# Designing a nanobody against a Blautia PTS HPr component family protein

Target sequence, possibly one domain of the full protein: MCERTVRFSEINEIKEFVSAACRCKFDIDVVSGRIVIDAKSILGMLSLNWDEELRVVYEEQDPQFENVLQKYMTS

Starting nanobody (VHH) sequence: QLQLVESGGGLVQAGGSLRLSCTASGSAELMGWFRQGPGKEREFVAVIDLSDGDTYYVDSVKGRFTISRDNAKNTLYLQMNSLKSEDTAVYYCAAILYGSSRWEYWGKGTRVTVSS

Folding the sequences together gives this model.
């Protein structure tokens, strides 16, 4: 189980993130406080305050997904 | 401050159509339609990214509903076809302004009732 913290500044970053998540065969969750949504759901992601730090929780390492995560990782 | 005013709701028989309108007093980055049915939580229906025209729909309305924008009239539309009783809800227009990540602006809603 892997976890990264991310932050987004504009909608196009959300679109890239969701697209990358959709290519993964494993589940990916995004956590904001008590809210947990499916990273593969663009509407789910649009319901979050994405300019705040979000926790991305996933089961497996995927090099293409990790490359996208690195673009938005905090710290 | 952005003001959003919905119209076009009403009573319609299953299989029928309605078009909802939302007039906005200013510009936004994202606009969308949400709905809240009896005893349910508010849910997304459709979203349009006004910068590039990309649209997104909840699965239950894909192929039946179309979100669109008339830039000249600053009006957002939701064309609802092949209506079902489960589409009965209060429909809300909402917006995110440029530089925001929050659905901060909401209309008061327009009621849609689909009868069999």

The site on this Blautia HPr family protein combines a hydrophobic patch with charged and polar groups. Target helices supply the nonpolar Ile11, Ile42, Leu43 and Leu46, along with Asn12, Lys15 and Ser47. Target loops add Ser9, Glu10 and the stretch from Leu48 to Glu52. Numbering is sequential along each chain and follows no antibody scheme.

In the starting design, binder Leu30, Phe44, Val47 and Tyr56 cover the hydrophobic patch, while binder Asp49, Asp52 and Asp54 form salt bridges with target Lys15. Binder Ile96, Ser101 and Arg102 meet the target loop around Trp50, and binder Trp103 hydrogen-bonds to the backbone of target Leu46.

All structures and binding effects here are computed rather than measured, so they may be mistaken. Each mutant is made from, and compared with, the current lead, meaning the best design up to that point. Changes always refer to the binder.

## 1. Tyr56Phe

The Tyr56Phe mutant is predicted to bind better and becomes the current lead. Phenylalanine lies against target Lys15, Ile42 and Leu43, just as tyrosine does, and binder Asp54 gains packing against the lysine. The change removes only a hydroxyl, which suggests that this largely nonpolar spot suits the ring better without a polar tip.

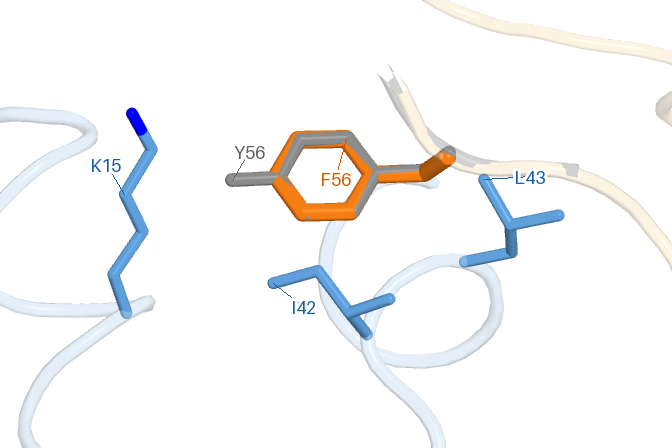
Tyr56Phe with the old side chain in gray, the new one in orange, and target Lys15, Ile42 and Leu43 in blue. Here and below, any dashes link polar atoms that lie close in one sampled model; the discussion ignores those that don't recur across predictions.

## 2. Asp49Trp + Arg102Asn

With Asp49Trp + Arg102Asn, the modelled interface deteriorates sharply, and neither change is kept. The tryptophan reaches target Ile11, Lys15, Ile42 and Leu46 and hydrogen-bonds to Asn12, but the aspartate's salt bridge to Lys15 is gone. The asparagine only grazes the target loop, where arginine packs against Asn49 and pairs with Asp51 and Glu52.

The added hydrophobic contact apparently cannot make up for the lost charge pairs, although the cost cannot be divided between the two changes.

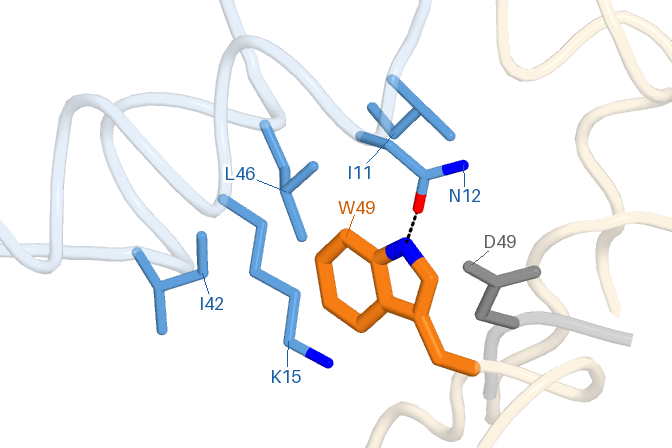
Asp49Trp among target Ile11, Asn12, Lys15, Ile42 and Leu46.

## 3. Glu29Ile

Glu29Ile decreases predicted affinity, so the current lead stands. The glutamate only brushes target Ile11, and isoleucine finds no lasting contact at all. Elsewhere, binder Ser101 loses its packing against target Asn49 and its hydrogen bond to Asp51. A nonpolar side chain might seem a natural partner for target Ile11, but this one does not settle against it in the model.

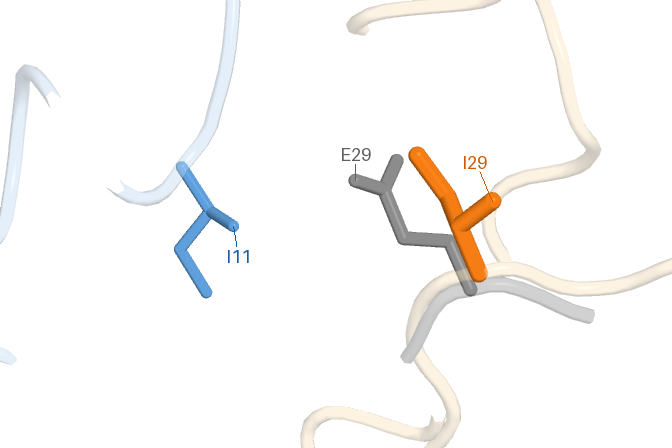
Glu29Ile shown with target Ile11.

## 4. Phe56Tyr + Leu97Ala + Ser101Gly

By the model, Phe56Tyr + Leu97Ala + Ser101Gly is less likely to bind, and the mutant is set aside. The restored tyrosine touches target Ile42 and Leu46 and no longer Lys15 or Leu43. Binder position 97 has no stable contact before or after. Glycine exchanges serine's packing and hydrogen bonding on the target loop for backbone-to-backbone hydrogen bonds with Trp50 and Asp51.

Undoing mutant 1 plausibly explains some of the decline. Binder Glu29 also comes close to target Glu10, which carries the same charge. The glycine's own effect cannot be read from this combination.

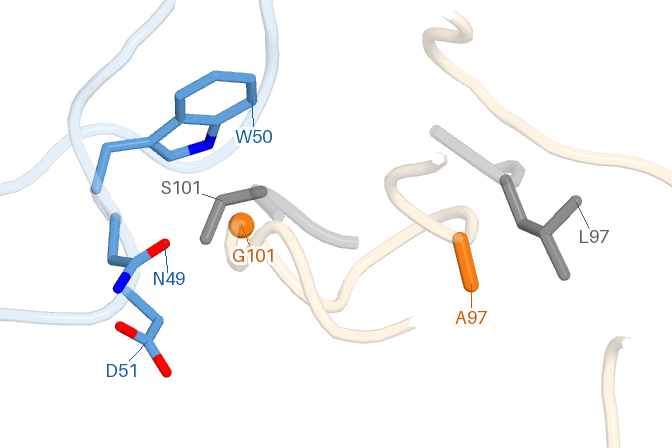
Ser101Gly and Leu97Ala shown with target Asn49, Trp50 and Asp51.

## 5. Glu29Arg + Ser100Gln + Ser101Gly

The modelled interface improves with Glu29Arg + Ser100Gln + Ser101Gly, and all three changes pass into the current lead. Where glutamate hardly reaches the target, arginine forms a salt bridge with Glu10, rests against Ile11 and hydrogen-bonds to Asn12. Binder Gln100, like the serine before it, makes only glancing contact. Binder Gly101 hydrogen-bonds through its backbone to target Trp50 and Asp51.

Arginine looks the likeliest contributor, since it puts a long, positive side chain next to a target acid, but this mutant does not isolate it.

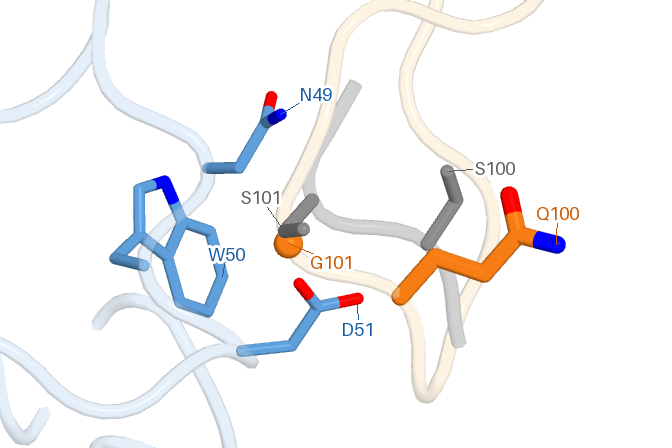
Ser101Gly and Ser100Gln shown with target Asn49, Trp50 and Asp51.

## 6. Leu30Met

Leu30Met is predicted to bind much worse, and leucine stays. Methionine keeps the contact with target Ile11 and extends to Leu46, while binder Val47 regains target Leu43. The only contact lost is the hydrogen bond from the backbone of binder Gly101 to target Asp51. These differences do not readily explain so large a drop, but they show that touching more of the hydrophobic patch does not guarantee a better prediction.

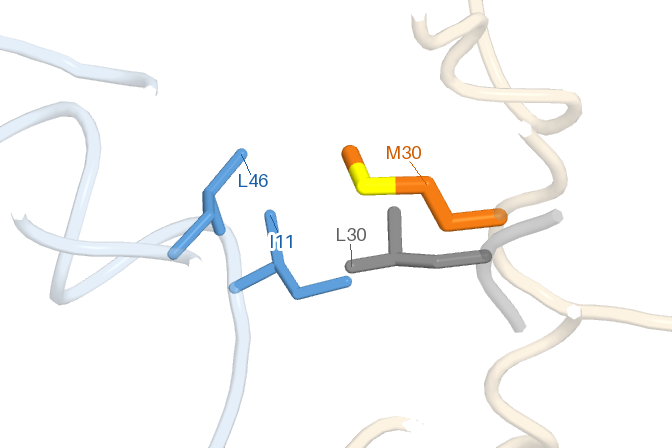
Leu30Met beside target Ile11 and Leu46.

## 7. Gly99Tyr

Predicted affinity decreases with Gly99Tyr, which is dropped. The glycine lightly touches target Ser9, whereas tyrosine has no consistent partner on the target. The contacts say little about the cause. Glycine allows backbone shapes that other residues resist, and the binder loop may depend on that freedom.

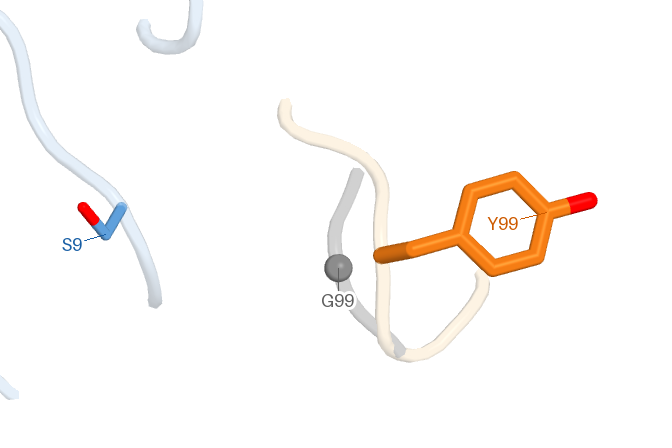
Gly99Tyr shown with target Ser9.

## 8. Phe56Val

Phe56Val makes the design far less likely to bind, by the model, and is not carried forward. In the current lead, phenylalanine lies against target Lys15 and Ile42. Valine touches Ile42 and Leu43 but misses the lysine. Binder Phe44 also loses target Leu46, and binder Gly101 loses its hydrogen bond to target Asp51. Being nonpolar seems insufficient at position 56, probably because a small branched side chain cannot fill the space of a ring.

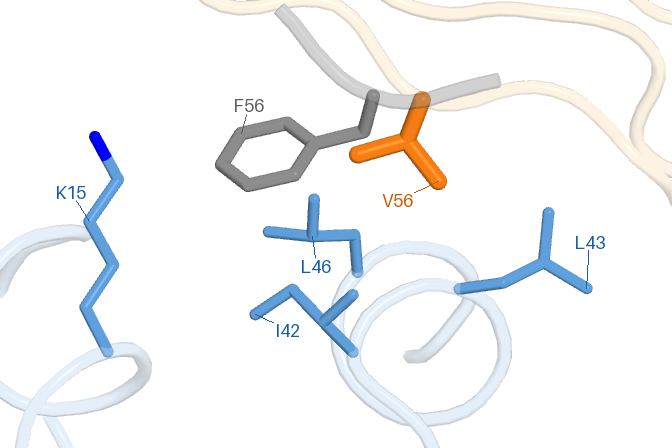
Phe56Val shown with target Lys15, Ile42, Leu43 and Leu46.

## 9. Arg29Glu + Phe56Tyr

Under Arg29Glu + Phe56Tyr, the modelled interface deteriorates greatly, leaving the current lead in place. Glutamate still contacts target Glu10 and Ile11, but a pair of like charges replaces the salt bridge, and the hydrogen bond to target Asn12 disappears. Tyrosine trades target Lys15 for Leu46, while binder Phe44 loses target Leu46 and Ser47. Charge repulsion and the returning hydroxyl may both contribute.

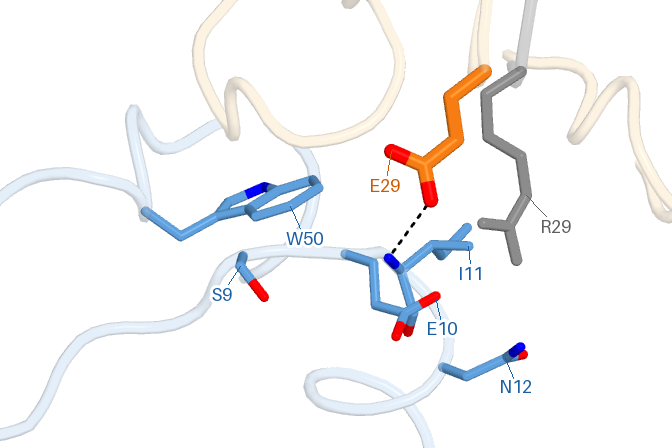
Arg29Glu shown with target Ser9, Glu10, Ile11, Asn12 and Trp50.

## 10. Arg29Glu + Phe56Tyr + Gly101Ser

The mutant Arg29Glu + Phe56Tyr + Gly101Ser is predicted to bind far worse and is discarded. Glutamate retains only a faint contact with target Ile11, and tyrosine sits on target Ile42 and Leu43 without packing against Lys15. Serine packs against target Trp50 and Asp51 and hydrogen-bonds to the latter, in place of glycine's backbone bonds.

Together with mutant 9, this shows that the combination of Glu29 and Tyr56 fares poorly whether binder position 101 is glycine or serine.

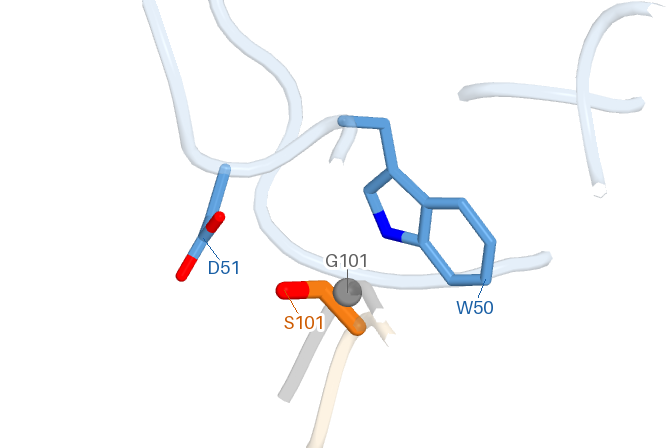
Gly101Ser beside target Trp50 and Asp51.

## 11. Ser51Glu + Phe56Trp

Ser51Glu + Phe56Trp increases predicted affinity, and this mutant takes over as the current lead. Tryptophan keeps phenylalanine's contacts with target Lys15 and Ile42 and also covers Leu43 and Leu46. Binder position 51 makes no lasting contact as either serine or glutamate. Binder Arg29 now lies near the similarly charged target Lys15, evidently without cancelling the gain.

A broader ring spanning the hydrophobic patch is the simplest explanation, though an indirect contribution from the glutamate cannot be excluded.

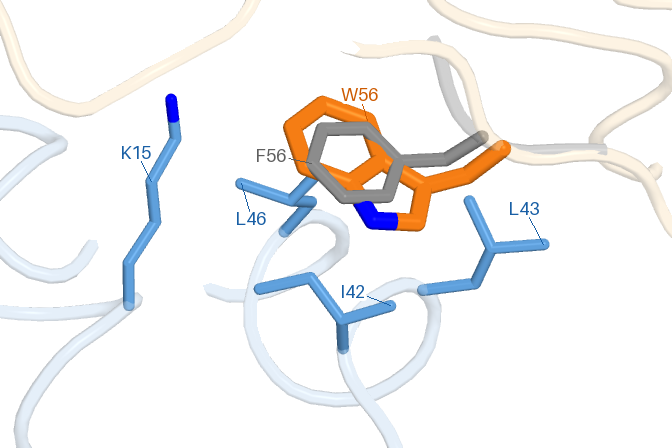
Phe56Trp shown with target Lys15, Ile42, Leu43 and Leu46.

## 12. Asp52Tyr + Asp54Gly + Gly101Ala

With Asp52Tyr + Asp54Gly + Gly101Ala, the model finds the nanobody much less likely to bind, and none of the changes is kept. The mutant cannot be placed reliably on the target, so its new contacts are unknown.

In the current lead, binder Asp52 and Asp54 form salt bridges with target Lys15, and binder Gly101 bonds through its backbone to target Trp50 and Asp51. Removing the acids, adding a methyl group where the backbones meet, or both could be responsible.

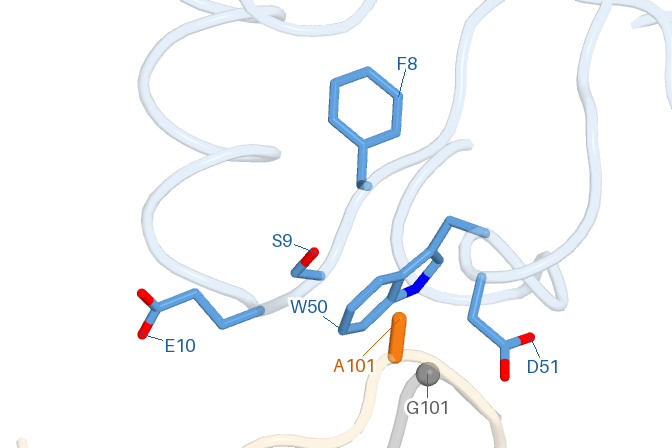
Gly101Ala shown with target Phe8, Ser9, Glu10, Trp50 and Asp51.

## 13. Leu50Thr

Leu50Thr leaves predicted affinity essentially unchanged, and the current lead keeps its leucine. Neither side chain has a persistent contact with the target. Although this position directly follows binder Asp49, which pairs with target Lys15, it appears to play little part in the interface.

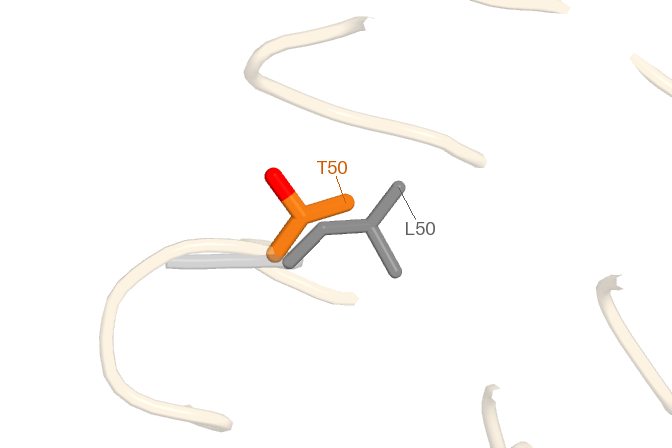
Leu50Thr, with no target residue near enough to be drawn.

## 14. Arg29Leu

Predicted affinity decreases steeply with Arg29Leu, so arginine is retained. Leucine preserves the packing against target Ile11 but cannot form the salt bridge to Glu10 or the hydrogen bond to Asn12. Removing the positive charge near target Lys15 does not compensate. This single change isolates position 29 and suggests that arginine's value lies mainly in its charged, hydrogen-bonding tip.

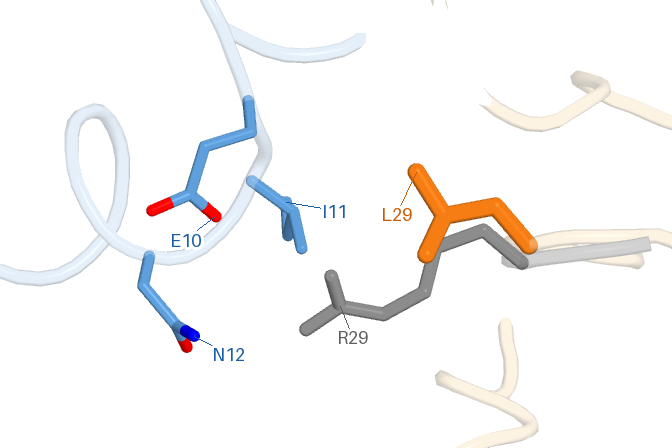
Arg29Leu beside target Glu10, Ile11 and Asn12.

## 15. Arg29Leu + Arg102Thr

Arg29Leu + Arg102Thr is predicted to bind much worse, and the current lead is unaltered. Leucine again touches only target Ile11. Threonine hydrogen-bonds to target Asn49 but gives up arginine's salt bridges with Asp51 and Glu52. Because Arg29Leu alone already causes a large drop, the threonine's share cannot be judged here.

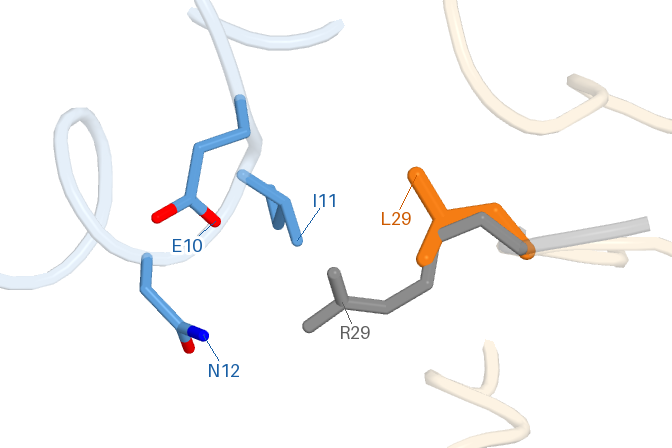
The Arg29Leu change of this pair, with target Glu10, Ile11 and Asn12.

## 16. Arg102Tyr

The modelled interface deteriorates with Arg102Tyr, and the change is not adopted. Tyrosine still lies against target Asn49, and binder Leu30 gains contact with target Leu46, but the salt bridges to target Asp51 and Glu52 are lost. With the packing preserved, the likely cause is the missing positive charge opposite this acidic loop.

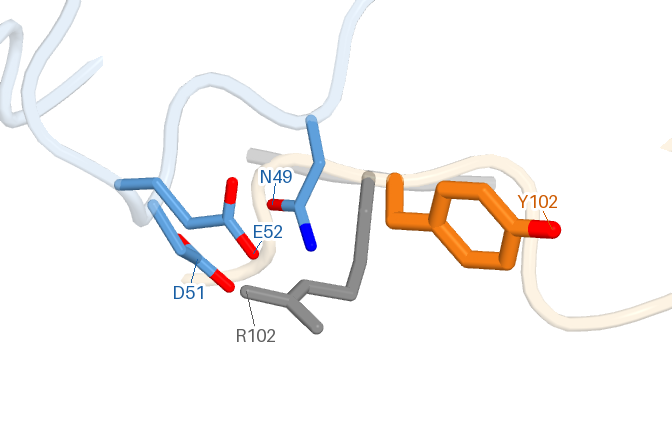
Arg102Tyr beside target Asn49, Asp51 and Glu52.

## The final design

The best design overall is mutant 11, which carries Glu29Arg + Ser51Glu + Tyr56Trp + Ser100Gln + Ser101Gly relative to the start. It is predicted to bind far better than the starting nanobody, and its interface is modelled with confidence.

Final sequence: QLQLVESGGGLVQAGGSLRLSCTASGSARLMGWFRQGPGKEREFVAVIDLEDGDTWYVDSVKGRFTISRDNAKNTLYLQMNSLKSEDTAVYYCAAILYGQGRWEYWGKGTRVTVSS

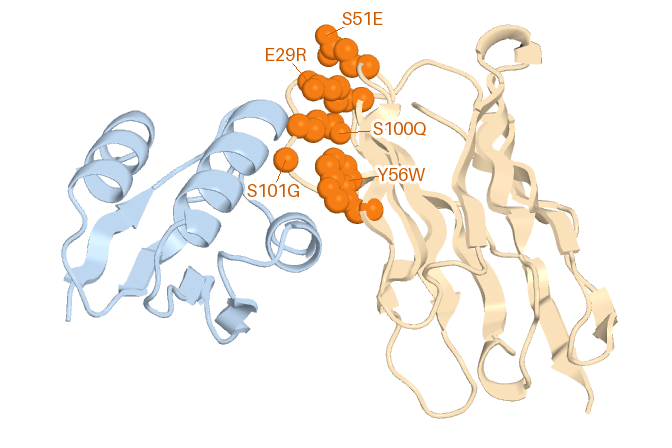
The whole final complex, with the target in pale blue, the binder in pale orange and the side chains that differ from the start as orange spheres.

## What this target wants from a binder

The predictions favor a large aromatic side chain at binder position 56, lying across target Lys15, Ile42, Leu43 and Leu46. Phenylalanine does better than tyrosine or valine, and tryptophan appears in the best design, though it is never tested alone. Binder Phe44 and Leu30 complete the hydrophobic cover, with leucine strongly preferred to methionine at position 30.

Around this patch, the predictions favor complementary charges. Binder Arg29 pairs with target Glu10, and binder Arg102 with target Asp51 and Glu52, and a single change supports each arginine. Binder Asp49, Asp52 and Asp54 gather around target Lys15 and also seem worth keeping, although that evidence comes only from combined changes.

Beside the target loop, the best design uses the backbone of binder Gly101 for hydrogen bonds, but no mutant isolates an advantage over serine. It also keeps the bond from binder Trp103 to the backbone of target Leu46.

The changes to avoid, by the model, are an acidic or aliphatic residue at binder position 29, a small side chain at 56, a bulky one at 99, and any exchange of a salt bridge for hydrophobic contact alone.